# Fitting a nanobody to a TfoX/Sxy family protein

Methionine and lysine pose different problems for a binder: one is oily and needs covering, the other is charged and needs water or a polar partner, and both are flexible. This site, on a TfoX/Sxy family protein from Actinomycetota, has plenty of each. Every structure and binding effect described here is a computational prediction, not a measurement.

Target: MAYDEKLADRVREELGARKNIDEIKMFGGLCFTLNGNMACGVRKDGLLVRVAVDEFEQLLKQPGAHTMDMMAGRTPKGFIVVDGASVSTKPTLKKWVARGVAMAAAMPPKAKGKAKVKKKK

Starting nanobody: QVQLQESGGGLVQAGGSLRLSCAASGSTGFILSTGWYRQAPGKQRELLASIDPTNSISYADSVKDRFTISRDNAKNTVYLQINSLKPEDTAVYYCNSEFLDEEYDFGNYWGQGTQVTVSS

Computed backbone of the complex, before any changes:
Amino acid sequence: MAYDEKLADRVREELGARKNIDEIKMFGGLCFTLNGNMACGVRKDGLLVRVAVDEFEQLLKQPGAHTMDMMAGRTPKGFIVVDGASVSTKPTLKKWVARGVAMAAAMPPKAKGKAKVKKKK
Amino acid sequence: QVQLQESGGGLVQAGGSLRLSCAASGSTGFILSTGWYRQAPGKQRELLASIDPTNSISYADSVKDRFTISRDNAKNTVYLQINSLKPEDTAVYYCNSEFLDEEYDFGNYWGQGTQVTVSS
């Protein structure tokens, strides 16, 4: 799956030397977890950011913000996608990355690389 | 909880075609991407094709000329059209979907598999 490698490098720079950051390919791109919780990601359509559900509607009003596309089911209100043009400057990218990091940091730690595996039938 | 059900397998003569289906049922969670795998007796499970929410599709080199993955969002179903079948395509075919649960945790669903048998 393709994603914007230049944006991914910029996100890595904003995350810096922070401990317990992992990268996982998923959601049609590259996702960054903190303590096993998804914080943000890079997709073909922009920056994926973990957000508070009660801020979802307000944050959709921000420049370049839109809902996360899904193959099926409801739109998850815990995530916002911000197009690349709207995070083209360091200050704008830093604000969005910091928001996702803050969300993940407030959650209980999980095992690195953990995925829920559902039993076959 | 979400369950995946494969169907469409069976016995077919070499050169034939089948359409495999992976239907998602149940409640909750968000299905993200789906991949088709197969496993022949005594061999490792291999990824054949995948499709993601942006309609980005990939195929294993061994099948890219003969297999086509597609989806029908209204039916919550992902298909694998398998054409020009050969005896070496005989295997159990599985679907796997990446999901995001209600707590926004990543996970996978696997189906039970559907047998494809290609006679010479």

Numbering runs sequentially along each chain, without an antibody scheme. Each mutant is compared with the parent sequence, the best design so far. Residues belong to the nanobody unless marked as the target's.

## CDR2 and the neighboring loops

We begin with P to G at position 53, where the CDR2 proline rests against target D69, M70 and M71. This is predicted to stabilize the complex greatly, and it enters the parent sequence. Glycine only grazes those residues, but framework R71 gains a hydrogen bond to the target's M71 backbone. Removing the ring probably lets that loop settle closer.

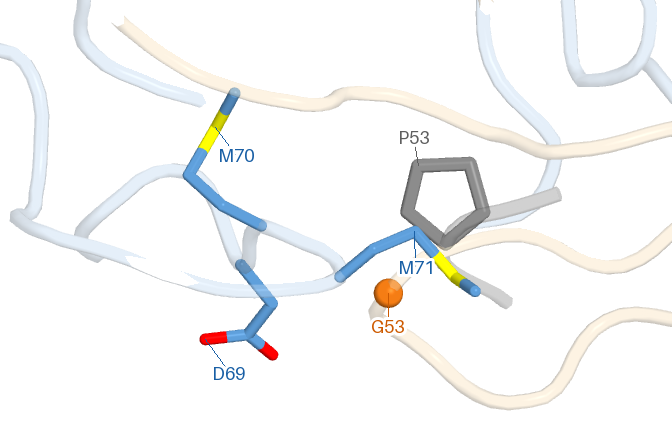
P to G at position 53, with the old side chain gray, the new residue orange and target D69, M70 and M71 blue. Here and below, any dashes link polar atoms that lie close in one sampled model; the text counts only contacts that most of the models share.

Nearby, S to D at position 56 replaces a serine that brushes target K44. The change is predicted to be neutral and is dropped. D56 forms a salt bridge with that lysine, perhaps repaying only the cost of shedding water.

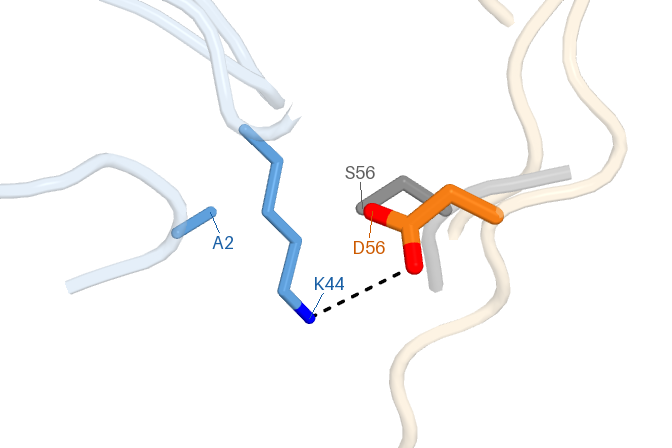
S to D at position 56, with target A2 and K44.

The next mutant combines F to L at position 30, G to Q at 53 and F to L at 106. CDR1's F30 covers target M70 and R74 to P76, G53 skims the same loop, and CDR3's F106 meets target I24, M26 and A115. Strong destabilization is predicted. No reliable pose emerges, leaving the cause unclear.

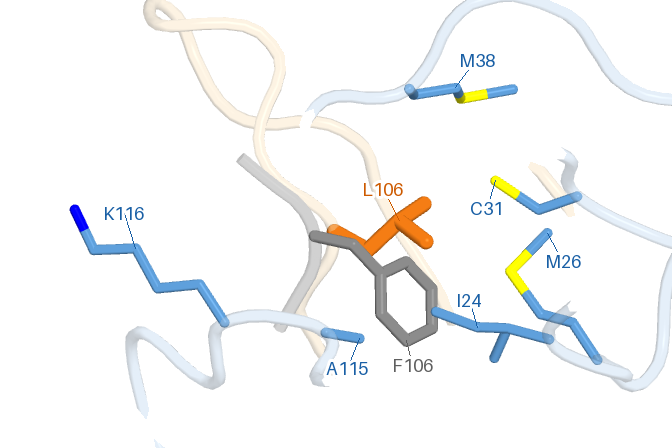
F to L at position 106, near target I24, M26 and A115.

## Along CDR3

L100 touches target M38 and F79, D105 pairs with target K110, and Y109 lies against target K118. Substituting L to Y at position 100, D to L at 105 and Y to H at 109 is predicted to be highly deleterious. Without a dependable pose, crowding and a lost charge pair remain guesses.

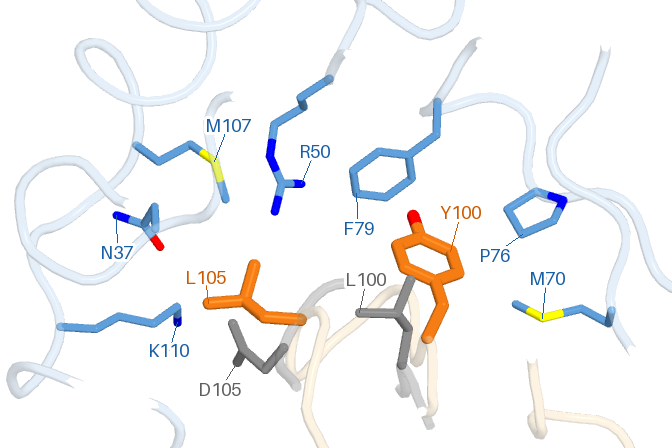
L to Y at position 100 and D to L at 105, with target F79 and K110.

G to Y at position 107 adds a ring where glycine hardly reaches target K116. Predicted stability is essentially unchanged, so glycine stays. The tyrosine finds no lasting partner, which may explain why.

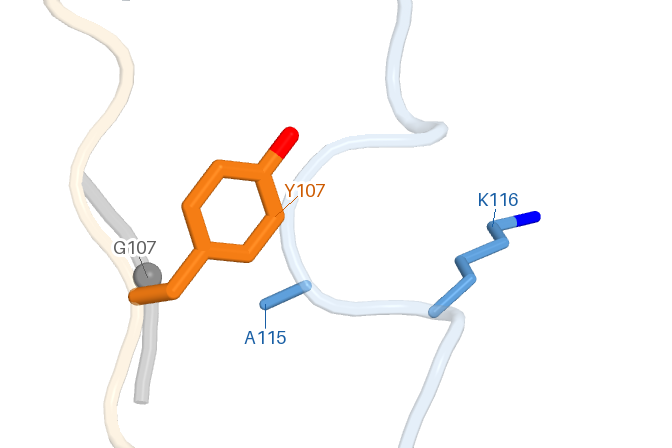
G to Y at position 107, beside target A115 and K116.

S to D at position 56 returns beside target K44, with E to D at 102, Y to G at 104 and N to R at 108. E102 pairs with target R74, Y104 covers target R50, P76, G78 and F79, and N108 makes backbone hydrogen bonds with target K116 and K118. The set is predicted to destabilize the complex severely. Both aspartates form salt bridges, but the ring contacts and those backbone bonds vanish, plausibly loosening CDR3.

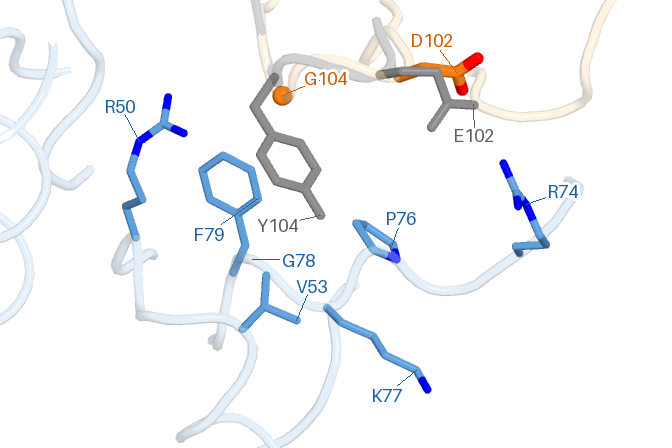
Y to G at position 104 and E to D at 102, with target R74, P76 and F79.

Another mutant carries E to S at position 98, Y to R at 104 and N to P at 108. Y104 and N108 start with those same contacts, while E98 touches target M26 and hydrogen bonds to the target's F27 backbone. The prediction is strongly deleterious, with no trustworthy pose. Serine may be too short for that bond, and proline has no backbone NH to donate.

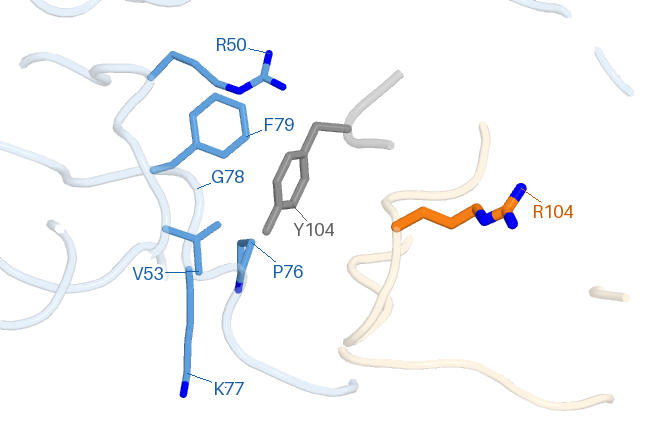
Y to R at position 104, laid onto the earlier design's pose, near target R50, P76 and F79.

S to D at position 56, E to M at 98 and Y to D at 104 alter residues facing target K44, F27 and F79, respectively. A large loss of stability is predicted. The pose is unresolved, but since D56 alone is neutral, suspicion falls on the CDR3 substitutions.

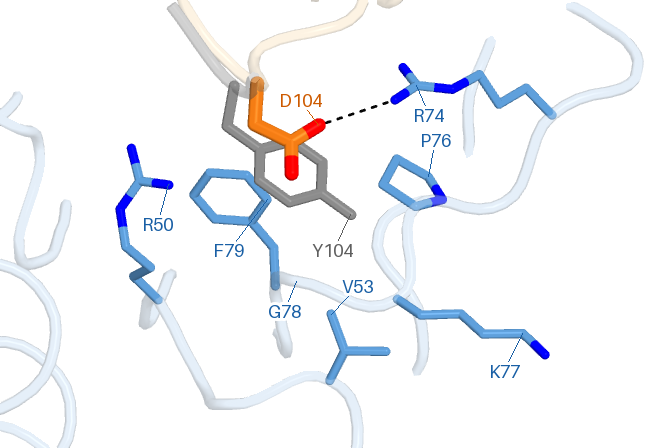
Y to D at position 104, with target R50, P76 and F79.

## Where CDR1 meets CDR3

Next come L to V at position 32, I to K at 57 and E to D at 102. L32 touches target M68 and M70, I57 has no regular partner, and E102 pairs with target R74. The trio is predicted to be beneficial and joins the parent sequence. V32 and D102 keep those contacts, while F106 gains target M38 and a backbone bond to target K116. Shorter side chains may permit a closer fit, though no substitution is isolated.

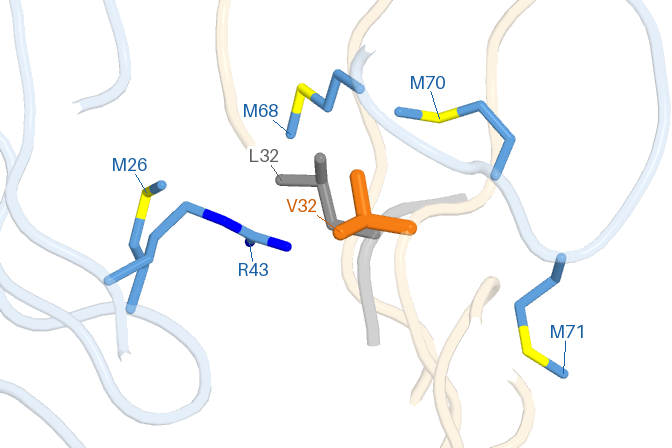
L to V at position 32, near target M68 and M70.

V to T at position 32, F to Y at 106 and Y to T at 109 follow. V32 meets target M68 and M70, F106 covers target M26, M38 and A115, and Y109 touches target K118. This mutant is predicted to destabilize the complex. The nanobody shifts, T32 loses target M68, Y106 loses target M38, and T109 disengages. Hydroxyls may suit these oily surroundings poorly.

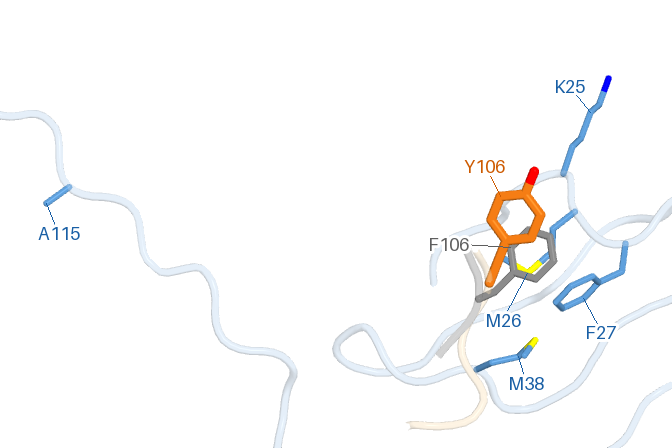
F to Y at position 106, with target M26, F27 and M38.

G35 has no steady contact, E98 holds the target's F27 backbone, and the E103 backbone bonds to target R50. Together, G to S at position 35, E to Q at 98 and E to Y at 103 are predicted to be deleterious. Q98 preserves its contacts, but Y103 only skims the target, and F106 and N108 lose backbone bonds to target K116, suggesting a disturbed CDR3.

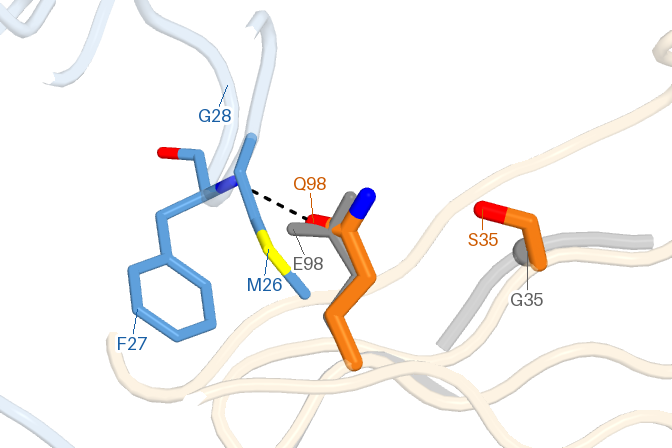
E to Q at position 98 and G to S at 35, near target M26, F27 and G28.

A further mutant has T to I at position 34, E to P at 98, F to Y at 106 and G to N at 107. T34 grazes target M71, G107 grazes target A115 and K116, and E98 and F106 both lean on target M26. It is predicted to destabilize the complex sharply. No clear pose results; proline, unable to make glutamate's hydrogen bond, is one suspect.

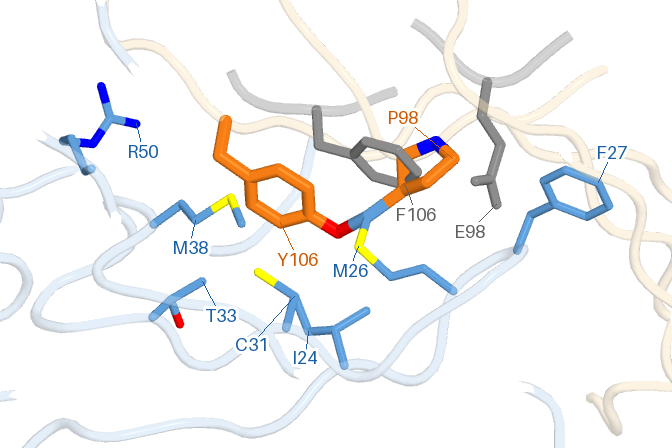
F to Y at position 106 and E to P at 98, with target M26, F27 and M38.

Now take F to S at position 30, S to T at 33, D to L at 101 and Y to G at 104. Both rings lie against target P76 and its neighbors, S33 brushes target M71, and D101 pairs with target K116. The combination is predicted to be neutral and is not kept. The new residues touch only lightly, but D102 gains target P76 and a bond to the target's K77 backbone, possibly compensating for the missing rings.

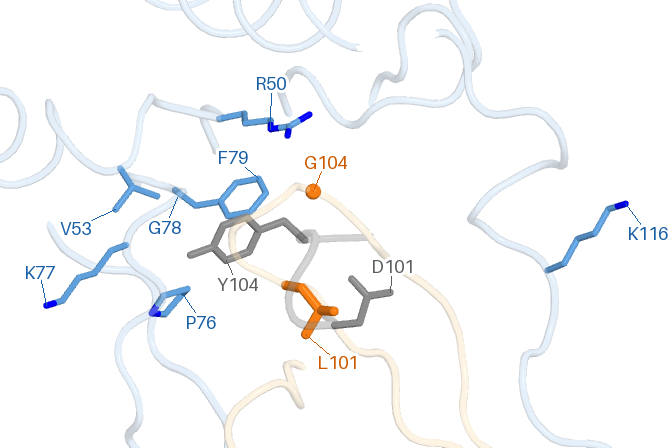
Y to G at position 104 and D to L at 101, near target R50, F79 and K116.

## Around the target's M71 loop and M26 strand

F to D at position 30, G to F at 53 and S to Y at 56 change the ring on target R74, the glycine near target M71 and a serine bonded to target K44. The predicted effect is deleterious. D30 pairs with target R74, F53 reaches target R43 and M68, and Y56 leans on target K44. However, I31 and I51 lose target M71, suggesting that added bulk displaces its loop.

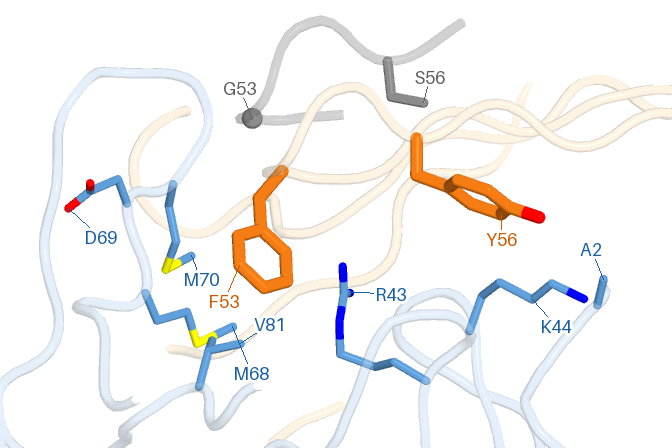
G to F at position 53 and S to Y at 56, with target R43, K44 and M68.

F to N at position 30 replaces that same ring, alongside D to T at 52, T to P at 54 and G to Y at 107. T54 rests on target D69, while D52 and G107 skim target M71 and K116, respectively. These substitutions are predicted to stabilize the complex, and all carry forward. N30 hydrogen bonds to target R74, T52 meets target F27 and G28, P54 retains target D69, and Y107 lies along target K116 and K118. The gain may reflect broader packing.

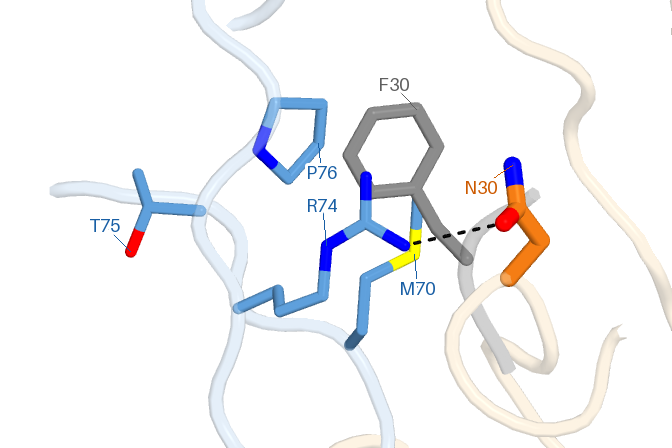
F to N at position 30, beside target M70, R74 and P76.

S58 touches target M1, while S33 only brushes target F27 and M71, as N108 does target M26 and K116. S to T at position 33, S to D at 58 and N to R at 108 are jointly predicted to be beneficial, updating the parent sequence. T33 remains peripheral and D58 meets target A2. R108 stretches over target I24, M26 and A115 and bonds to the target's K25 backbone. Its long stem and polar tip seem useful, though its earlier loose fit suggests that context matters.

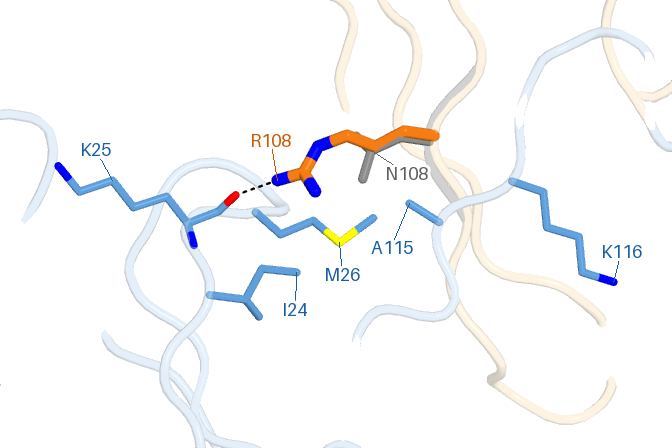
N to R at position 108, with target I24, K25 and M26.

G to M at position 29, I to K at 31 and G to L at 53 all face the target's M71 loop. The glycines graze it, whereas I31 holds that methionine through packing and a backbone bond. The complex is predicted to be greatly destabilized. L53 touches target M70 and M71, but M29 and K31 find no steady partner, and T34 and I51 lose target M71. Bulk and charge probably disrupt the methionine's seat.

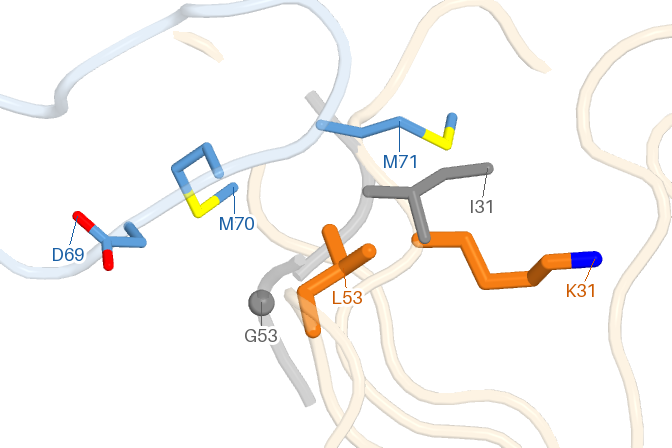
G to L at position 53 and I to K at 31, near target D69, M70 and M71.

N30 bonds to target R74, E98 and R108 bond to the target backbone around M26, and F106 covers target M26, F27, T33 and M38. Substituting N to D at position 30, E to F at 98, F to T at 106 and R to W at 108 is predicted to be strongly deleterious. D30 forms a salt bridge and both new rings reach target F27, but the pose shifts and both bonds to the backbone disappear. Aromatic packing apparently cannot make up for the losses.

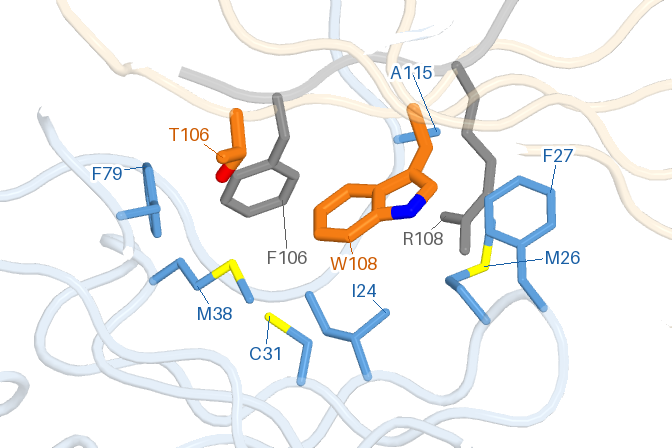
R to W at position 108 and F to T at 106, with target M26, F27 and M38.

## The whole interface

The best design is the parent sequence that acquired T33, D58 and R108. Its modelled interface is confident, and its complex is predicted to be far more stable than the starting one.

Final nanobody: QVQLQESGGGLVQAGGSLRLSCAASGSTGNIVTTGWYRQAPGKQRELLASITGPNSKDYADSVKDRFTISRDNAKNTVYLQINSLKPEDTAVYYCNSEFLDDEYDFYRYWGQGTQVTVSS

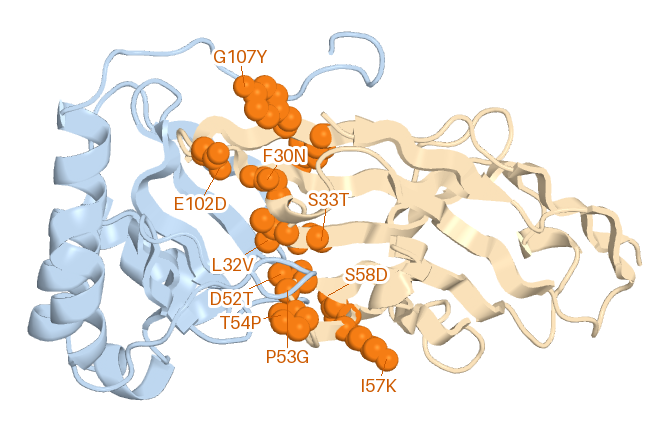
The final complex, with the target pale blue, the nanobody pale orange and side chains that differ from the start as orange spheres.

The predictions favor surrounding target M71 with I31, T34, I51 and R71 while leaving room at position 53. Glycine there is the only gain traced to a single substitution, and every mutant that enlarges it fares worse.

Around target M26, F27 and M68, they favor aliphatic side chains at 32 and 100, phenylalanine at 106, and side chains that hydrogen bond to the target's backbone, as E98 and R108 do. D105, Y107 and Y109 engage the target's lysine-rich tail. Y104 covers target P76 and F79, although one combination tolerates its loss, and position 30 can be polar.

They disfavor combinations that put hydroxyls or charge into the oily contacts or replace E98, and an extra salt bridge at position 56 brings no predicted gain by itself.